# Mutating an antibody Fv against a Fis family regulator

An aspartate on a target helix stood out at this site, where a lysine, a tyrosine, a phenylalanine and an isoleucine of the starting antibody Fv all converged. The target was a bacterial Fis family transcriptional regulator. All structures and binding effects described here came from computational prediction, not experiment.

Target sequence: MEQNISVNYPESLASSLKMNSSEFSNEMKNISLVKLYEIGRISSTLASKVLKITRLDFLDLLQKYKVSYFANGLESELENDFANA

Starting Fv: VH: DVQLQESGPSLVKPSQTLSLTCSVTGDSITREYWSWIRKFPGNRLEYMGFVFSSRSGNYNPSLKSRISITRDTSKNQYYLDLNSVTTEDTATYYCANFIFDYWGQGTLVTVSA VL: DIVLTQSPATLSVTPGNSVSLSCRASQSVSIFFHWYQQKSHESPRLLIKYIKLRMSGIPSRFSGSGSGTDFTLSINSVETEDFGMYFCQQRRGQLVTFGGGTKLEIK

Modelled complex:
Amino acid sequence: MEQNISVNYPESLASSLKMNSSEFSNEMKNISLVKLYEIGRISSTLASKVLKITRLDFLDLLQKYKVSYFANGLESELENDFANA
Amino acid sequence: DVQLQESGPSLVKPSQTLSLTCSVTGDSITREYWSWIRKFPGNRLEYMGFVFSSRSGNYNPSLKSRISITRDTSKNQYYLDLNSVTTEDTATYYCANFIFDYWGQGTLVTVSA
Amino acid sequence: DIVLTQSPATLSVTPGNSVSLSCRASQSVSIFFHWYQQKSHESPRLLIKYIKLRMSGIPSRFSGSGSGTDFTLSINSVETEDFGMYFCQQRRGQLVTFGGGTKLEIK
Repeated sequence: MEQNISVNYPESLASSLKMNSSEFSNEMKNISLVKLYEIGRISSTLASKVLKITRLDFLDLLQKYKVSYFANGLESELENDFANA
Repeated sequence: DVQLQESGPSLVKPSQTLSLTCSVTGDSITREYWSWIRKFPGNRLEYMGFVFSSRSGNYNPSLKSRISITRDTSKNQYYLDLNSVTTEDTATYYCANFIFDYWGQGTLVTVSA
Repeated sequence: DIVLTQSPATLSVTPGNSVSLSCRASQSVSIFFHWYQQKSHESPRLLIKYIKLRMSGIPSRFSGSGSGTDFTLSINSVETEDFGMYFCQQRRGQLVTFGGGTKLEIK
């Protein structure tokens, strides 16, 4: 069983963004993993695994946060994903 | 501003290959991934696939045996080739970026003898 | 495959009234769920991304809601420019599907 890390935010912050607690938590998780990917600290493989989404869905998230597709060798990972399809 | 424009034949005979071009202006096609989507008579939309390198794409499994999507960065264009068409391929064909926030105007292609 | 079923197929409304358009998924869908408008002789226009995020330039009378298998596009005080087709769309990896559409027309 993998250990989890929690980070606390005031509920009033989530409310000011018109988000419930679940929406806010998911948004923070998306933003942080997308940013870590952008700065080269994690791969799209790891980000996708942690978010429990496909790599193609992670590409969609990159555009939501205006991050380039071409960071960290993404094209070669896509080629590997589709090589046996 | 990014703009997409489809071009190609409006009439294709059965068994031939349907070939379309999408011309992209306002940005380099190397900064995005690019898709084809078609709309059948009766308003059904179908995602066809996208291209992510000069020769590599990912395609709707229902089309995989007869579709190819490629790009040419020097012309800032990407292409659809759909082999062995039948009358059921009659549709309006749209180019769009990967997340579908930019669409071309669409081009009607009729497959008829 | 995830099938998106839109209802009703046609919705007749008098301008000024409010409407809700339904989209149901055959299995649970995550945040990669979006709404498009298509008017006659135009290409589709992205209205709402990620269930409820209204795109720039989209009037505030449009709103999205839902989760899991049930999603709704709401239009408060429908205006004449709103008539046309509305499509829902989801992505799960390479599986991209659109709903069959709802035609919004003047009553």

Numbering runs sequentially along each chain. Antibody residues are marked heavy or light, and unmarked residues, such as that aspartate, D60, are the target's. Each step was made on and compared with the parent sequence, the best design up to then.

## 1. Heavy F98L and light K52D

Heavy F98L with light K52D was predicted to be tolerated, but was not adopted. Heavy F98 had rested against L56, L59 and Y69, whereas leucine only grazed the first two. The salt bridges from light K52 to E23 and light K49 to D60 disappeared. New contacts from heavy Y33 and heavy S53 to E75 may have compensated.

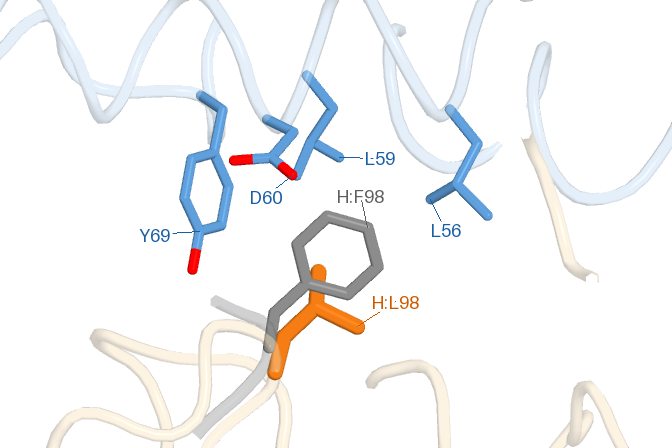
Heavy F98L near L56, L59, D60 and Y69, with the old side chain gray, the new one orange and target residues blue. In every panel, a dashed line is a polar contact in that particular model; the description keeps to bonds found in a majority of the models.

## 2. Light F32Y and light G93S

Light F32Y plus light G93S came out far behind in the prediction. Light F32 had covered I53, D57, D60 and L61, while the light G93 backbone hydrogen-bonded to T54 and D57. The variant could not be placed reliably; either larger side chain might have crowded this patch.

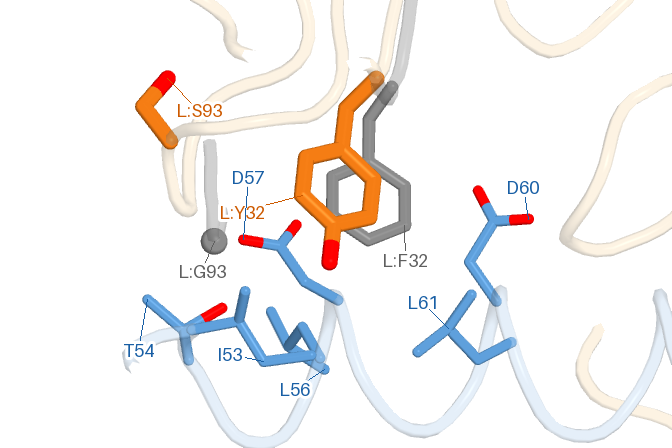
Light F32Y and light G93S laid onto the parent's pose, near I53, T54, D57, D60 and L61.

## 3. Heavy N58Y and light Y50L

With heavy N58Y and light Y50L, the modelled interaction got much weaker. Heavy N58 had touched F82, and light Y50 had hydrogen-bonded to D60 while lying against K64. Leucine's side chain cannot form such bonds, a possible cause, though the variant's geometry remained uncertain.

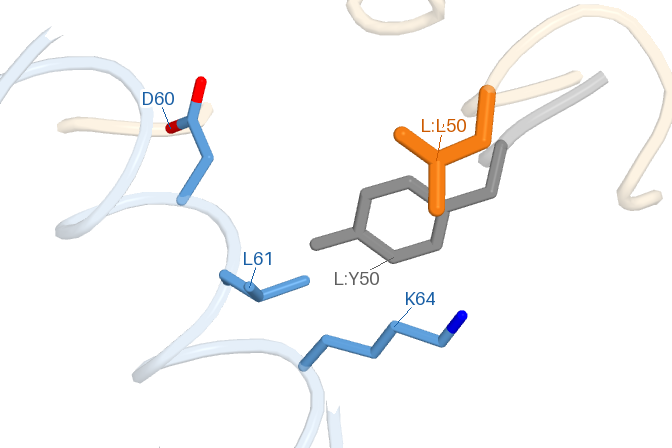
Light Y50L beside D60, L61 and K64.

## 4. Heavy F98Y and light F32V

Heavy F98Y and light F32V scored about level with the parent sequence, which stayed. Heavy Y98 kept L59, left L56 and Y69, and hydrogen-bonded to D60, while the smaller light V32 reached only D60. The new hydroxyl perhaps offset the bonds that light K49 and light Y50 lost to that carboxylate.

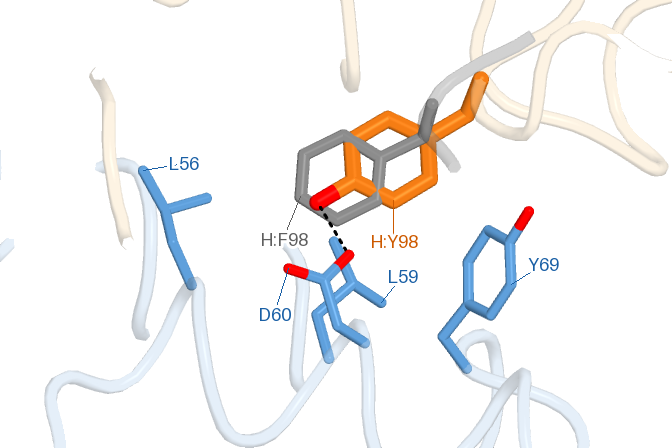
Heavy F98Y among L56, L59, D60 and Y69.

## 5. Heavy N58A and light Y50G

The pairing of heavy N58A and light Y50G was inferior by the score. It shortened the side chain next to F82 and removed the ring that met D60 and K64. No dependable complex emerged, plausibly because too much contact surface was gone.

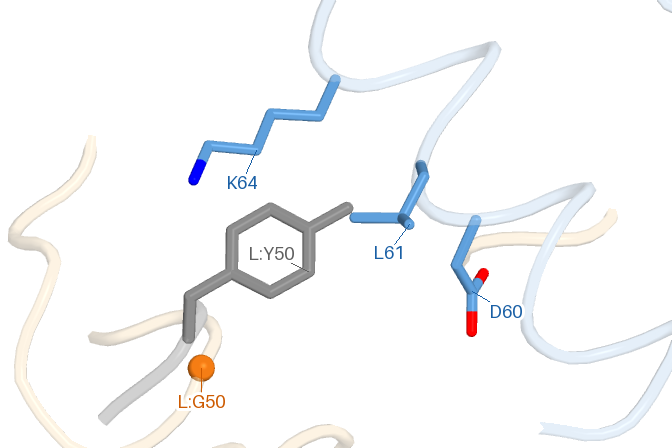
Light Y50G with D60, L61 and K64.

## 6. Heavy T30F and heavy Y33L

Heavy T30F with heavy Y33L left the modelled interaction about as strong and was not retained. Heavy T30 had brushed F70, and phenylalanine found no lasting partner. Heavy L33 kept Y69 and F70 but gave up L59 and L78, suggesting that the tyrosine's full reach was dispensable.

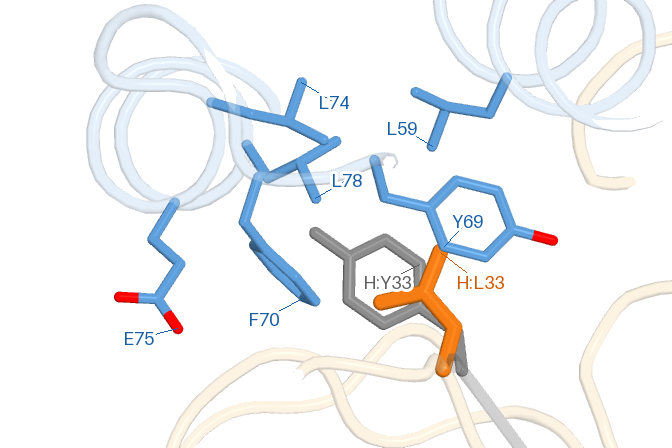
Heavy Y33L facing L59, Y69, F70 and L78.

## 7. Heavy F50R and heavy F98Y

Combining heavy F50R with heavy F98Y was predicted to be severely damaging. Both phenylalanines had contacted L56, and the variant had no trustworthy placement. Since heavy F98Y was tolerated in step 4, the likelier cause was arginine's charge beside that hydrophobic leucine.

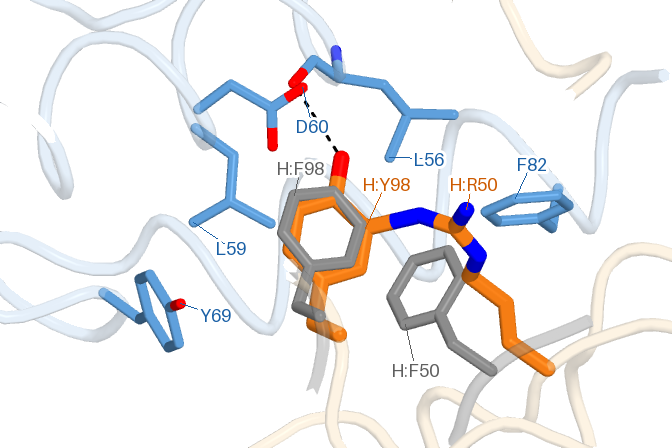
Heavy F50R and heavy F98Y near L56, L59, Y69 and F82.

## 8. Heavy F98L and light F32I

Heavy F98L together with light F32I fell far behind in the prediction, leaving no reliable contacts to inspect. Each position had accepted an aliphatic residue while the other remained aromatic. Losing both rings along the stretch from L56 to L61 may have been too much, or isoleucine may have fitted poorly.

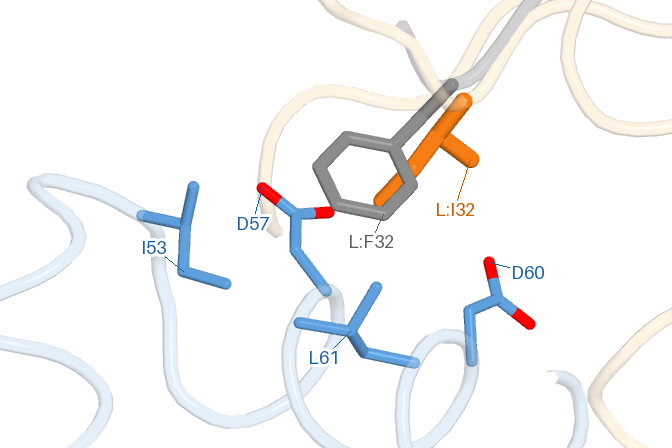
Light F32I beside I53, D57, D60 and L61.

## 9. Light H34N and light Y50T

After light H34N and light Y50T, the modelled interaction got weaker and its arrangement became unclear. Light H34 had only skimmed D60, whereas light Y50 had bonded to it. Threonine retains a hydroxyl but was probably too short to deliver it there.

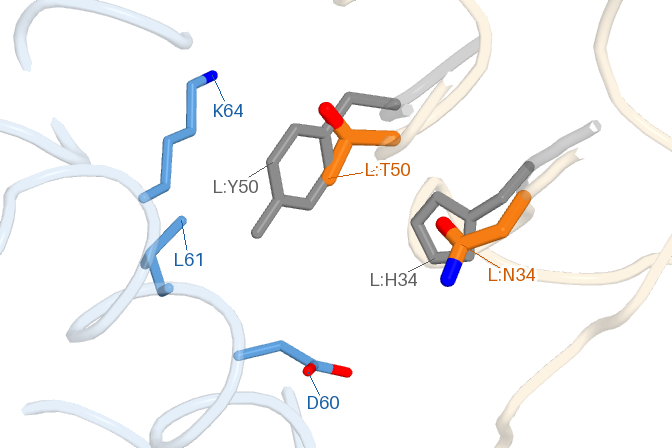
Light Y50T and light H34N near D60, L61 and K64.

## 10. Light I31A and light G93I

Light I31A with light G93I was greatly inferior by the score and yielded no convincing complex. Light I31 had made only marginal contact with N30 and L61. As in step 2, replacing light G93 may have obstructed the backbone's close approach to T54 and D57, though neither step isolated this.

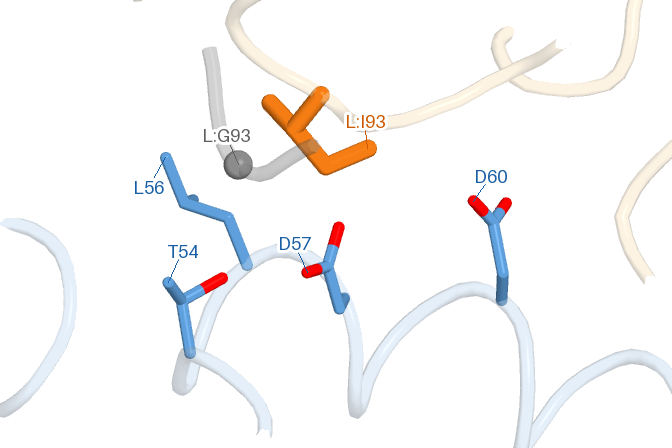
Light G93I next to T54, L56, D57 and D60.

## 11. Light Y50E and light Q94E

Light Y50E and light Q94E were predicted to be tolerated, and the parent sequence stood. Light E50 traded the hydrogen bonds to D60 for a salt bridge with K64, while light R91 paired with D60. Light E94 settled against L56, which glutamine had merely grazed. The new charge pairs may have balanced packing lost by heavy F98 and light F32.

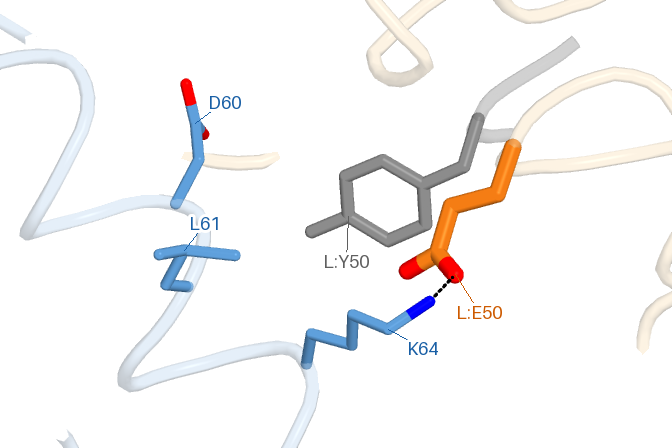
Light Y50E alongside D60, L61 and K64.

## 12. Heavy Y33T and light Y50R

Heavy Y33T plus light Y50R made the modelled interaction far weaker. One lost ring had faced L59, Y69, F70 and L78, the other D60 and K64. Repulsion between the arginine and K64 was plausible, but the structure was too uncertain to confirm it.

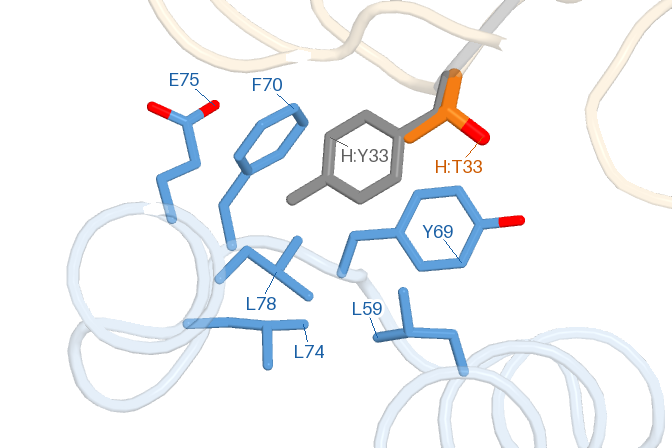
Heavy Y33T laid onto the parent's pose, near L59, Y69, F70 and L78.

## 13. Heavy F98Q and light R92Y

The prediction put heavy F98Q with light R92Y behind the parent sequence, without settling on a binding mode. Light R92 had scarcely reached D57, whereas heavy F98 had sat among L56, L59 and Y69. A polar amide probably suited that hydrophobic patch less well.

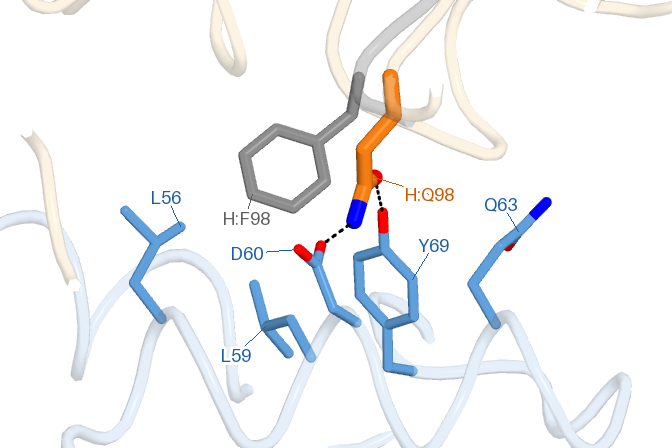
Heavy F98Q among L56, L59, D60, Q63 and Y69.

## 14. Heavy N58S and light L53E

Heavy N58S with light L53E came out ahead in the prediction and became the parent sequence. Heavy S58 preserved the F82 contact, while light E53 formed a salt bridge with K64 where leucine had lacked a steady partner. Light R91 also replaced light K49 in pairing with D60. The added charge pair was a plausible source of the gain, although neither mutation was tried alone.

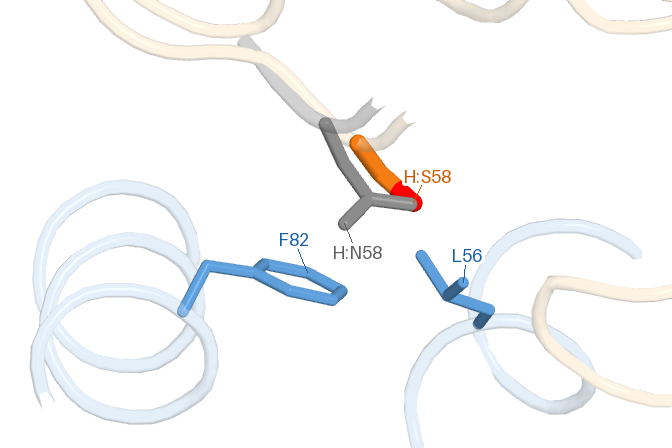
Heavy N58S near L56 and F82.

## 15. Heavy Y33A and heavy I99V

Heavy Y33A and heavy I99V were predicted to be advantageous together, and both were carried forward. Alanine reduced the tyrosine's broad packing to a faint touch on Y69 and F70, while heavy V99 still met Q63. Heavy F52 gained F70, heavy F50 gained F82 and heavy S53 gained E79, although a few contacts elsewhere lapsed. Removing bulk may have let CDR-H2 settle closer.

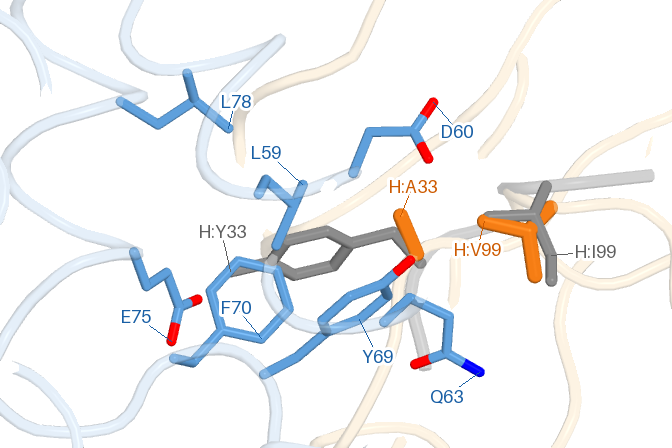
Heavy Y33A and heavy I99V with L59, Q63, Y69, F70 and L78.

## 16. Heavy E32Q and heavy F50L

Heavy E32Q with heavy F50L was superior by the score, giving a new parent sequence. Heavy Q32 stayed against Y69, while heavy L50 lost the ring's contacts with L56 and F82. Heavy S56 reached E79, heavy F98 regained L59, light G93 recovered its backbone bond to D57, and light E53 no longer sat near the like-charged E27. These adjustments, or shedding a negative charge near an acidic target, may have outweighed the lost packing.

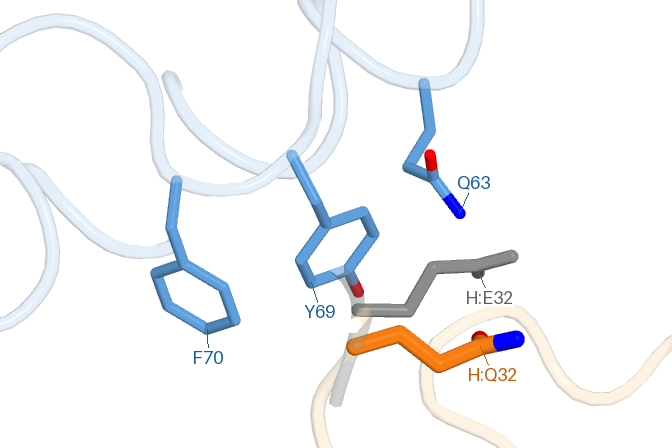
Heavy E32Q beside Q63, Y69 and F70.

## 17. Heavy R31L and heavy F98S

Heavy R31L with heavy F98S was predicted to be highly damaging and was dropped. Heavy L31, like the arginine, only brushed Y69 and F70. Heavy S98 exchanged packing against L56, L59, D60 and Y69 for a hydrogen bond to Q63, probably a poor return for the vacated space.

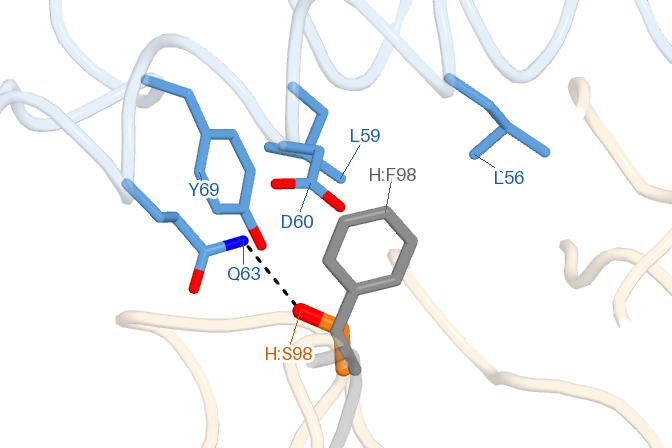
Heavy F98S among L56, L59, D60, Q63 and Y69.

## The resulting design

The best design came from step 16 and was far ahead of the start in the prediction. It carried heavy E32Q, Y33A, F50L, N58S and I99V, plus light L53E.

Final Fv: VH: DVQLQESGPSLVKPSQTLSLTCSVTGDSITRQAWSWIRKFPGNRLEYMGLVFSSRSGSYNPSLKSRISITRDTSKNQYYLDLNSVTTEDTATYYCANFVFDYWGQGTLVTVSA VL: DIVLTQSPATLSVTPGNSVSLSCRASQSVSIFFHWYQQKSHESPRLLIKYIKERMSGIPSRFSGSGSGTDFTLSINSVETEDFGMYFCQQRRGQLVTFGGGTKLEIK

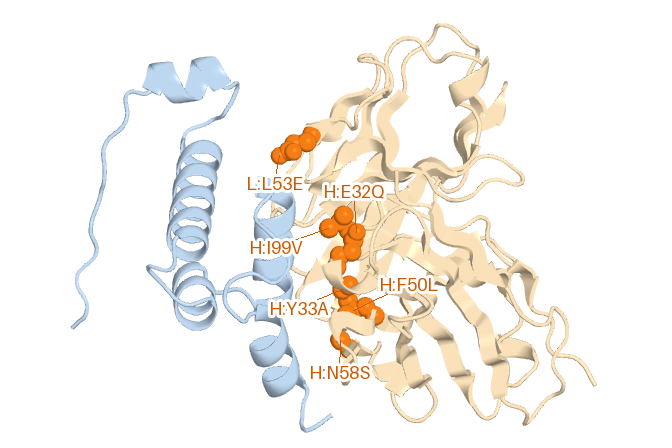
The final complex, with the target pale blue, the binder pale orange and side chains differing from the start as orange spheres.

## What the target wanted from a binder

The predictions favored hydrophobic packing around D60, with polar partners for the carboxylate itself. Heavy F98 covered L56, L59 and Y69, light F32 lay against D57 and L61, and light Y50 and light R91 bonded to D60. Glycine at light 93 appeared to suit the backbone contact with D57, and an acidic residue in CDR-L2 complemented K64.

Toward F70, L78, E79 and F82, the favored arrangement was an aromatic heavy F52 with small residues at heavy 33 and heavy 58. Rings at heavy 33 and heavy 50 appeared unnecessary.

The predictions disfavored variants with a small or amide-bearing polar side chain at heavy 98, a side chain at light 93, arginine at heavy 50 or light 50, or no ring at either heavy 98 or light 32. Replacing light Y50 was tolerated only when glutamate paired with K64. Because every mutation came with a partner, these preferences remained inferences.